Biochemist: A loop tyrosine, nestled against the binder's second and third helices, stands out at this site. The target is an MltR family transcriptional regulator: MSENGQTRETVPFEVPHPHLKEFLEFLPELNKESDRGMVLIATSYLDELLKRVLLSFFREDRASEILVEGFNAPLGSFSTRIVACTALGLINDHERQEADCVRKIRNHFAHNVHVTFEDRNIKDLCSNLKMAAQPYGDIVVSARGLFSTASVGLIMSLTNRPTYVSRKRLKAVEWQR

The starting design is a 75-residue minibinder: SVEAFKEAIAIFKEHIEFLDGDFLRVEAAGEGDVEAQKEELRKEYKQMLYDKLKSEGTSDEFIQKILFSFDKLTQ

The two are predicted to dock like this:
């Protein structure tokens, strides 16, 4: 066999990571955003993931859609979805604490047009993010870097969650006396 | 630029694909300390990824994101 007969095997990215393709294509676009834009886009993505988690666990029923989706849905906000996922055991305490920290940061950006990652209270909140990047080589991690990597890390932790949760989807129970 | 980010993502995916393949080879061989061998491979690929991204001029901000994703996918 020639030198070309010694083949370096690869495993296509999607085989071990089936739900990350779209997010990784999303990453360059997220990176271009203003501070506010990045925060709002990342948190909207996370909120959408939590919605999918809830809908994957609840019965396939109109009642579930009314509960979780839409303008007046009781579980239609980022905060209520974090609480519902926690109460149902669909996210762990580590993920809940990170999601709450991300939500608090998003609320600051949503309520004040002048907020940036240079603000001390934002830097303090970012320093509490546990899923954020650590330094490597000469790479310095800014508050913006802490937020973006923690958000991506949490999203990656939850990307497959709807699939796993659907295996335990609730069903109507025949109650006996 | 958009092309630079797309190239960096392609480099990242390639390193993960090769590492996943090497993990399968080590597991199939089943010789000795498989988990230690996998950890050595992970460290080697992480360093190669870092070096490649630096040599391509990828911004430090984006390299930090890519290396973070690498750790999450491989640990």
């Amino acid at each position: 066999m020639s030198e070309n007969g010694q083949t370096r095997e690869t495993v296509p990215f999607e085989v071990p990571h089936p739900h990350l393709k779209e997010f990784l294509e999303f990453l360059p676009e997220l990176n271009k955003e203003s501070d506010r834009g990045m925060v709002l886009i990342a948190t909207s993505y996370l909120d959408e993931l939590l919605k999918r988690v809830l809908l994957s666990f609840f019965r396939e029923d109109r009642a579930s859609e009314i509960l979780v989706e839409g303008f007046n849905a009781p579980l239609g906000s980022f905060s209520t979805r974090i609480v519902a996922c926690t109460a149902l055991g669909l996210i762990n305490d580590h993920e809940r604490q990170e999601a709450d920290c991300v939500r608090k940061i998003r609320n600051h950006f949503a309520h004040n047009v002048h907020v940036t990652f240079e603000d001390r209270n934002i830097k303090d909140l970012c320093s509490n993010l546990k899923m954020a990047a650590q330094p490597y080589g000469d790479i310095v991690v800014s508050a913006r870097g802490l937020f973006s990597t923690a958000s991506v890390g949490l999203i990656m932790s939850l990307t497959n969650r709807p699939t796993y949760v659907s295996r335990k989807r609730l069903k109507a129970v025949e109650w006996q006396r | 630029s958009v092309e630079a980010f797309k190239e960096a993502i392609a480099i990242f995916k390639e390193h993960i694909e090769f590492l996943d393949g090497d993990f399968l080879r080590v597991e199939a061989a089943g010789e000795g300390d498989v988990e230690a061998q996998k950890e050595e491979l992970r460290k080697e690929y992480k360093q190669m990824l870092y070096d490649k991204l630096k040599s391509e001029g990828t911004s430090d901000e984006f390299i930090q994101k890519i290396l973070f994703s690498f750790d999450k996918l491989t640990q």

Structural biologist: None of these binders has been made or assayed, so structures and binding effects alike are predictions.

Biochemist: Each round is compared with the baseline, the best design so far. Would K65F be worth keeping for binding?

Structural biologist: Yes, predicted binding improves greatly. In the binder's third helix, Lys65 hydrogen-bonds to target Asn31. Phenylalanine instead rests against target Leu27, Asn31, Ser148 and Thr149. The ring probably fills the space between these target helices better than a flexible, charged chain. K65F enters the baseline.

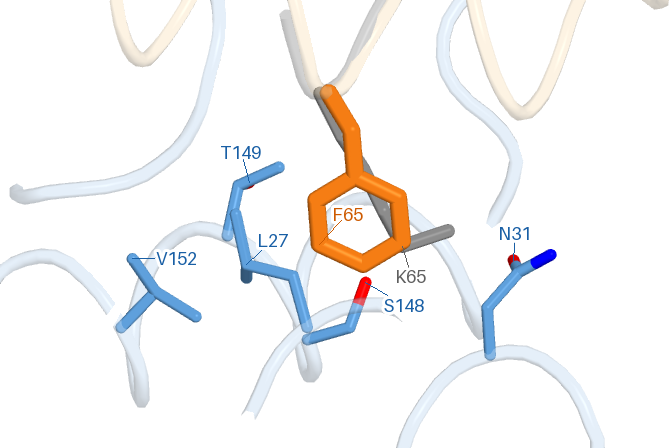
K65F beside target Leu27, Asn31, Ser148 and Thr149, with the old side chain gray, the new one orange and target residues blue. In every panel, a dashed line is a polar contact in that particular model; the text goes by what most predictions agree on, which may be fewer bonds.

Biochemist: If the F62S variant were built, would it beat the baseline?

Structural biologist: Probably not; they are predicted to be even. Binder Phe62, in the third helix, lies against target Asn31, which serine only grazes. That ring seems to contribute little, but the baseline stays.

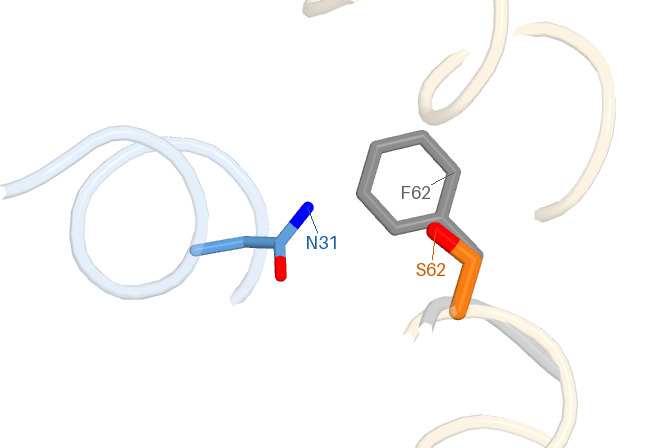
F62S near target Asn31.

Biochemist: Up, down or flat: binding after F68Y+K72A?

Structural biologist: Flat, as modelled. In the third helix, binder Tyr68 keeps phenylalanine's contacts with target Ala132, Ala133, Thr149, Val152 and Gly153, and adds a hydrogen bond to the target's Met131 backbone. Binder residue 72 touches target Met156 as either lysine or alanine. The new bond may only repay the cost of stripping water from the hydroxyl, though the substitutions could also offset each other. Neither is kept.

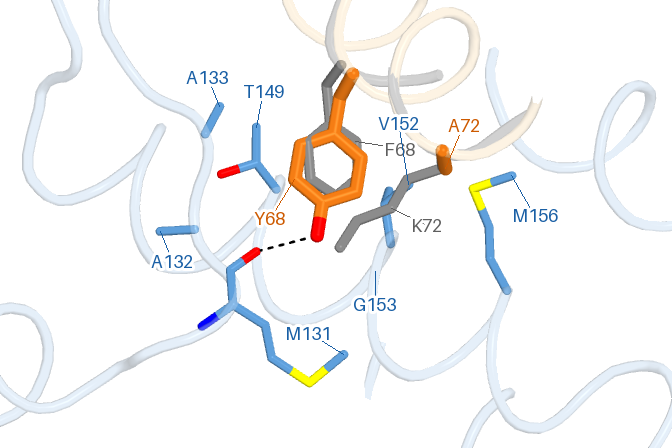
F68Y+K72A with target Met131, Ala133, Thr149 and Met156.

Biochemist: True or false: the D20E variant and the baseline bind about equally.

Structural biologist: True, by prediction. Binder Asp20, in the first helix, touches target Val11 and hydrogen-bonds to target His17. Glutamate does both and also leans on that histidine. The same charge on a longer arm appears to do much the same job, and Asp20 remains.

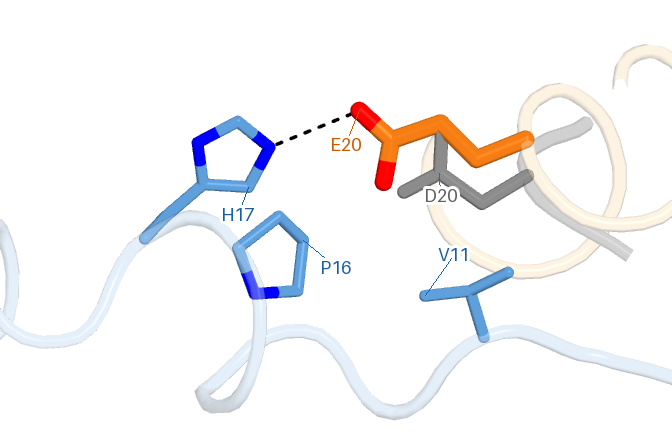
D20E beside target Val11, Pro16 and His17.

Biochemist: Does the Q64I+S69L variant bind more tightly than the baseline?

Structural biologist: Yes, it is predicted to, and both third-helix substitutions carry forward. Binder Gln64 meets target Ile139, Val141 and Thr149; isoleucine trades the threonine for Pro135. Binder Ser69 hardly reaches target Leu27, whereas leucine settles against it. Matching nonpolar side chains to nonpolar surfaces plausibly helps, although binder Phe12 loses touch with target Leu24. Neither substitution can be credited alone.

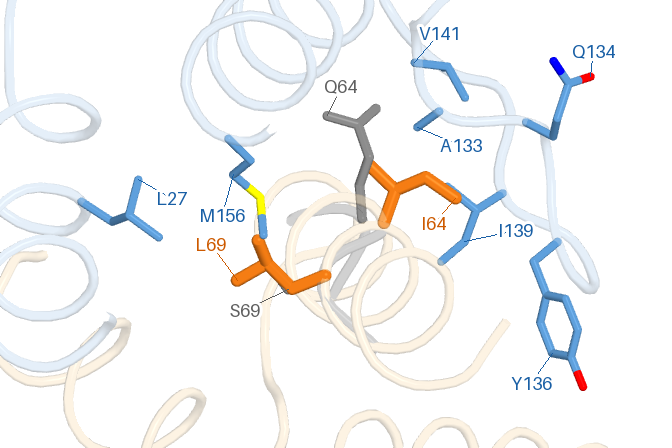
Q64I+S69L with target Leu27, Ile139 and Val141.

Biochemist: Would F62D+F68Q be worth adopting?

Structural biologist: Not especially; computed binding barely changes. Binder Asp62 hydrogen-bonds to target Asn31, which Phe62 only brushes in this baseline. Binder Gln68 bonds to the backbone of target Met131 and Thr149 but gives up the ring's contacts with Ala132 and Gly153. Polar gains may balance lost packing. Both phenylalanines stay.

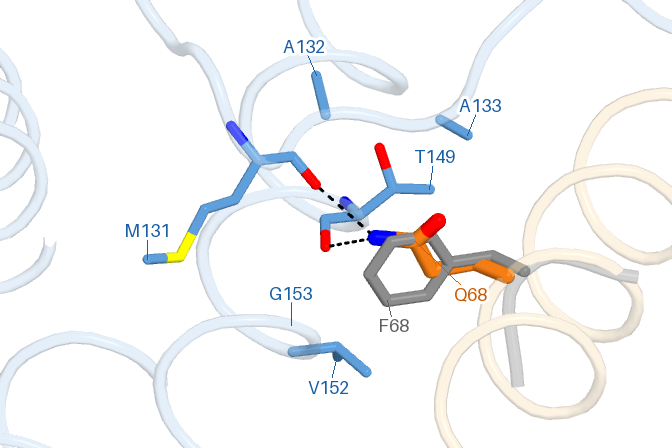
F68Q among target Met131, Ala132, Ala133, Thr149 and Gly153.

Biochemist: Assuming the F62I variant were built, would it outdo the baseline?

Structural biologist: Most likely, yes; it is predicted to bind better and becomes the baseline. The local contacts don't explain why, since isoleucine, like phenylalanine, only skims target Asn31. Elsewhere, binder Val2 and Ile9 gain contact with target Pro28, and binder Phe5 with target Asn31, so the first helix may seat more closely.

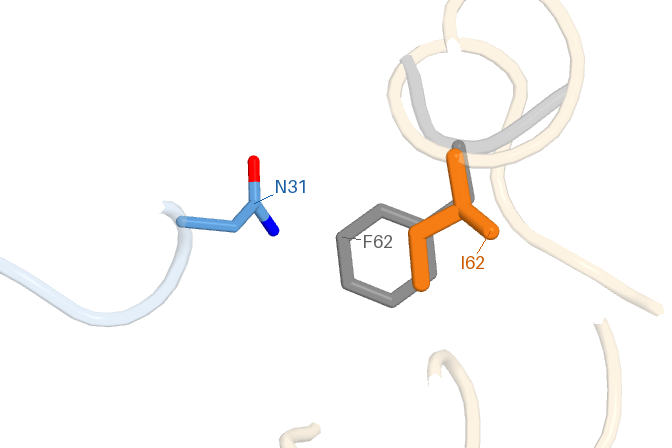
F62I next to target Asn31.

Biochemist: Is binding up, down or flat after L24A?

Structural biologist: Flat, in the prediction. The binder's Leu24, in its first helix, touches target Val11, while alanine makes no lasting contact. That packing looks dispensable, perhaps because binder Glu17 and Asp20 also cover the valine. The baseline keeps leucine.

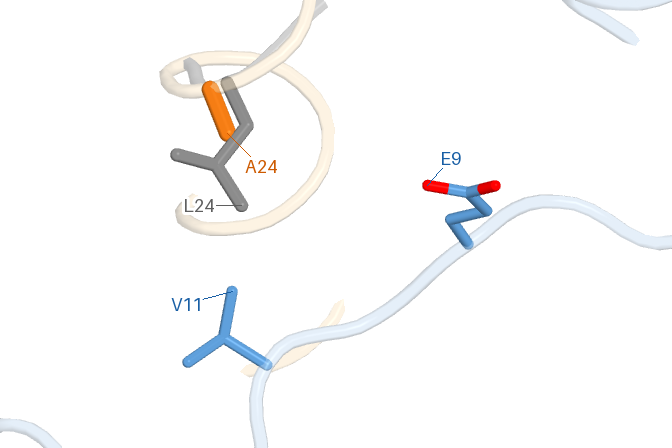
L24A near target Glu9 and Val11.

Biochemist: Suppose I claim that I62V leaves binding about equal. True or false?

Structural biologist: True, as computed. At binder position 62, valine makes the same glancing contact with target Asn31 as isoleucine. Both branch close to the backbone, so that shape may matter more than the extra carbon. Ile62 stays.

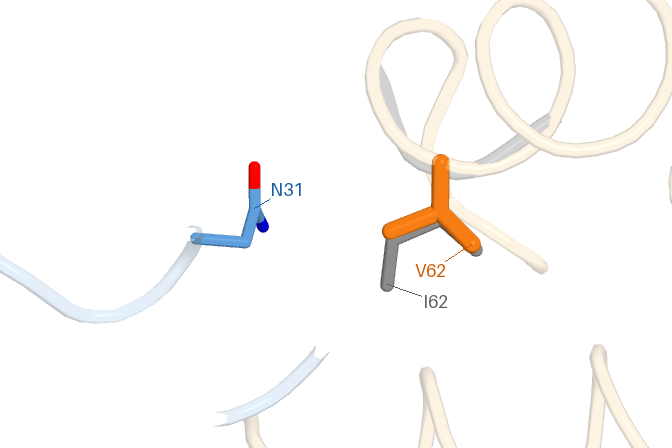
I62V alongside target Asn31.

Biochemist: Does L67F+L73F give tighter binding than the baseline?

Structural biologist: No, predicted binding is weaker, and the pair is dropped. In the third helix, binder residue 67 contacts target Tyr136 either way. Binder Phe73 retains leucine's contacts with target Phe13, His17 and Leu20 and adds Met156. However, binder Gln47 stops packing against target Tyr136, and binder Tyr50 loses its hydrogen bond to the target's Asp138 backbone. Added bulk may disturb the fit along that loop, though neither substitution can be blamed separately.

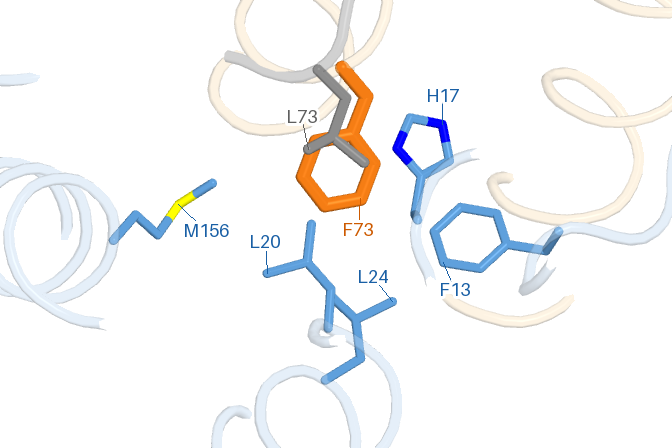
L73F with target Phe13, His17, Leu20 and Met156.

Biochemist: If E61D were adopted, would it be worth keeping?

Structural biologist: Not especially; expected binding hardly moves. Binder Glu61, in the third helix, forms a salt bridge with target Arg144. The shorter aspartate loses it and just grazes target Ser142. Water may compete well enough for those charges that pairing them earns little. Glu61 is retained.

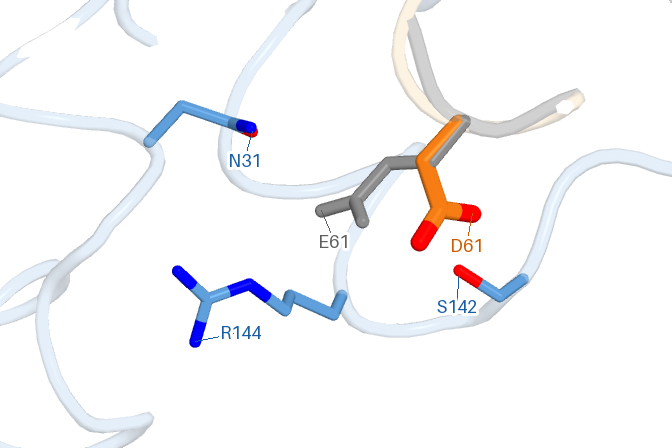
E61D near target Ser142 and Arg144.

Biochemist: Would a V2Y+D20F variant, if built, beat the baseline?

Structural biologist: Probably not; the predictions put them level. At the start of the first helix, binder Tyr2 keeps valine's contacts with target Pro28 and Lys32 and adds packing and a hydrogen bond with Glu29. Binder Phe20 reaches target Pro16 as well as Val11, which aspartate already touches. These additions may be too exposed to matter, and neither carries forward.

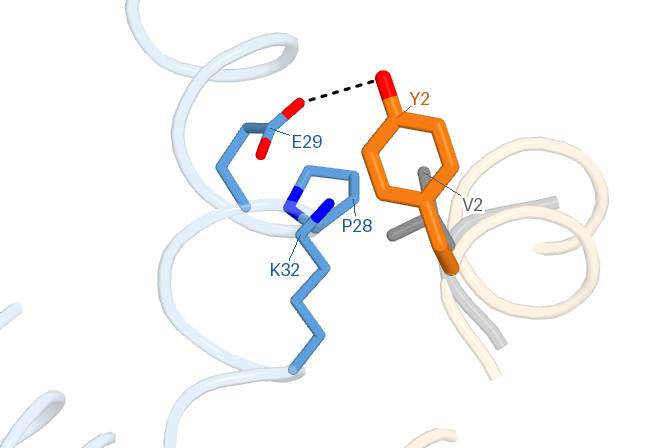
V2Y beside target Pro28, Glu29 and Lys32.

Biochemist: Binding after D20Y: up, down or flat?

Structural biologist: Predicted flat. Binder Tyr20 keeps aspartate's contact with target Val11, adds Pro16 and hydrogen-bonds to His17. Acidic and aromatic side chains fare alike here, suggesting a tolerant position. The baseline is unchanged.

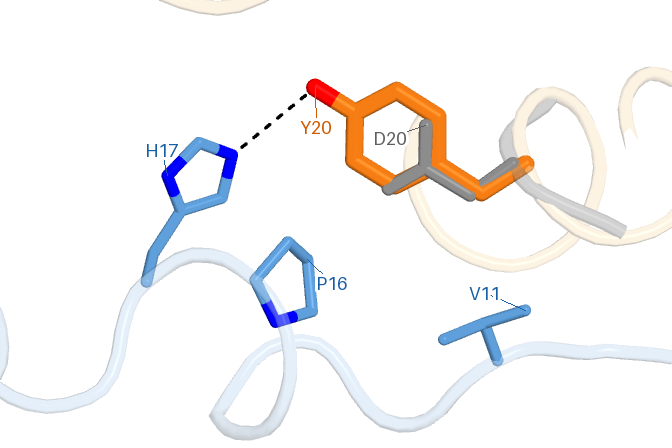
D20Y with target Val11, Pro16 and His17.

Biochemist: The K46I variant and the baseline bind about equally: true or false?

Structural biologist: True, as modelled. In the second helix, binder Lys46 lies against target Tyr136, and so does isoleucine. Lysine's hydrocarbon stretch probably already supplies the surface that ring needs, and it stays.

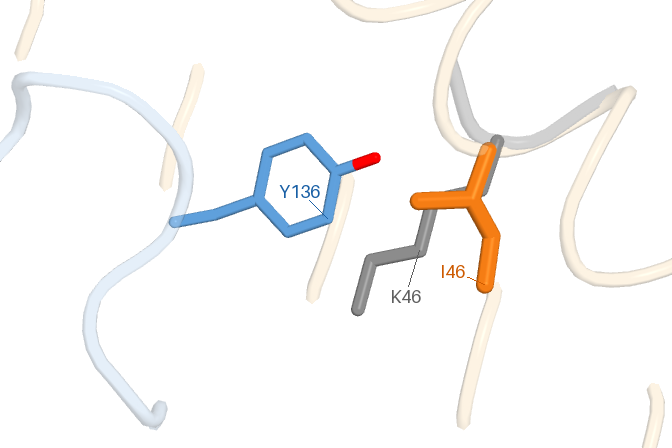
K46I against target Tyr136.

Biochemist: Does the L67V variant hold the target more tightly than the baseline?

Structural biologist: No, about as tightly, by prediction. Binder Val67 still meets target Tyr136, as leucine does, so a smaller aliphatic side chain seems sufficient. Leu67 remains.

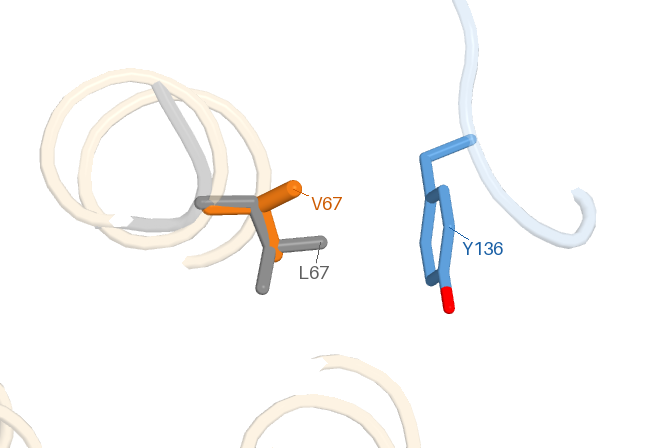
L67V beside target Tyr136.

Biochemist: Which design comes out best overall?

Structural biologist: The one carrying F62I+Q64I+K65F+S69L. It is predicted to bind far better than the start, with a confidently modelled interface. Its sequence is: SVEAFKEAIAIFKEHIEFLDGDFLRVEAAGEGDVEAQKEELRKEYKQMLYDKLKSEGTSDEIIIFILFLFDKLTQ

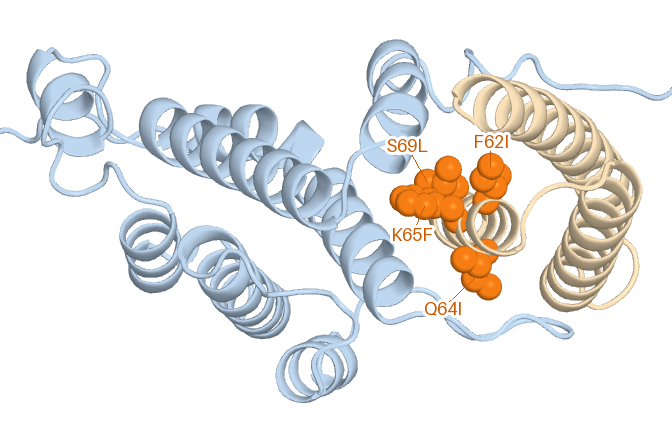
The whole final complex, with the target pale blue, the binder pale orange and side chains that differ from the start as orange spheres.

Biochemist: What does this target want from a binder?

Structural biologist: The predictions chiefly favor a nonpolar face on the third helix. Binder Phe65 has the clearest support, covering target Leu27, Ser148, Thr149 and Val152 in the final complex. Binder Ile64 and Leu69 are favored as a pair, the former against target Pro135, Ile139 and Val141, the latter against target Leu27 and Met156. Binder position 62 does best with isoleucine or valine, despite scant direct contact.

Around that face, binder Lys46, Gln47, Tyr50 and Leu67 enclose target Tyr136, while binder Phe12, Ile16 and Leu73 gather at target Phe13, and binder Glu17 bonds to the neighboring target backbone. Most of these are never varied, so their importance is inferred from structure.

The predictions favor keeping binder positions 67 and 73 aliphatic and avoiding phenylalanine at both together. They show no clear reward for the variants adding hydrogen bonds at binder positions 2, 20 or 68, or for the salt bridge at 61. What they favor most is well-fitted hydrophobic packing around target Leu27 and Thr149.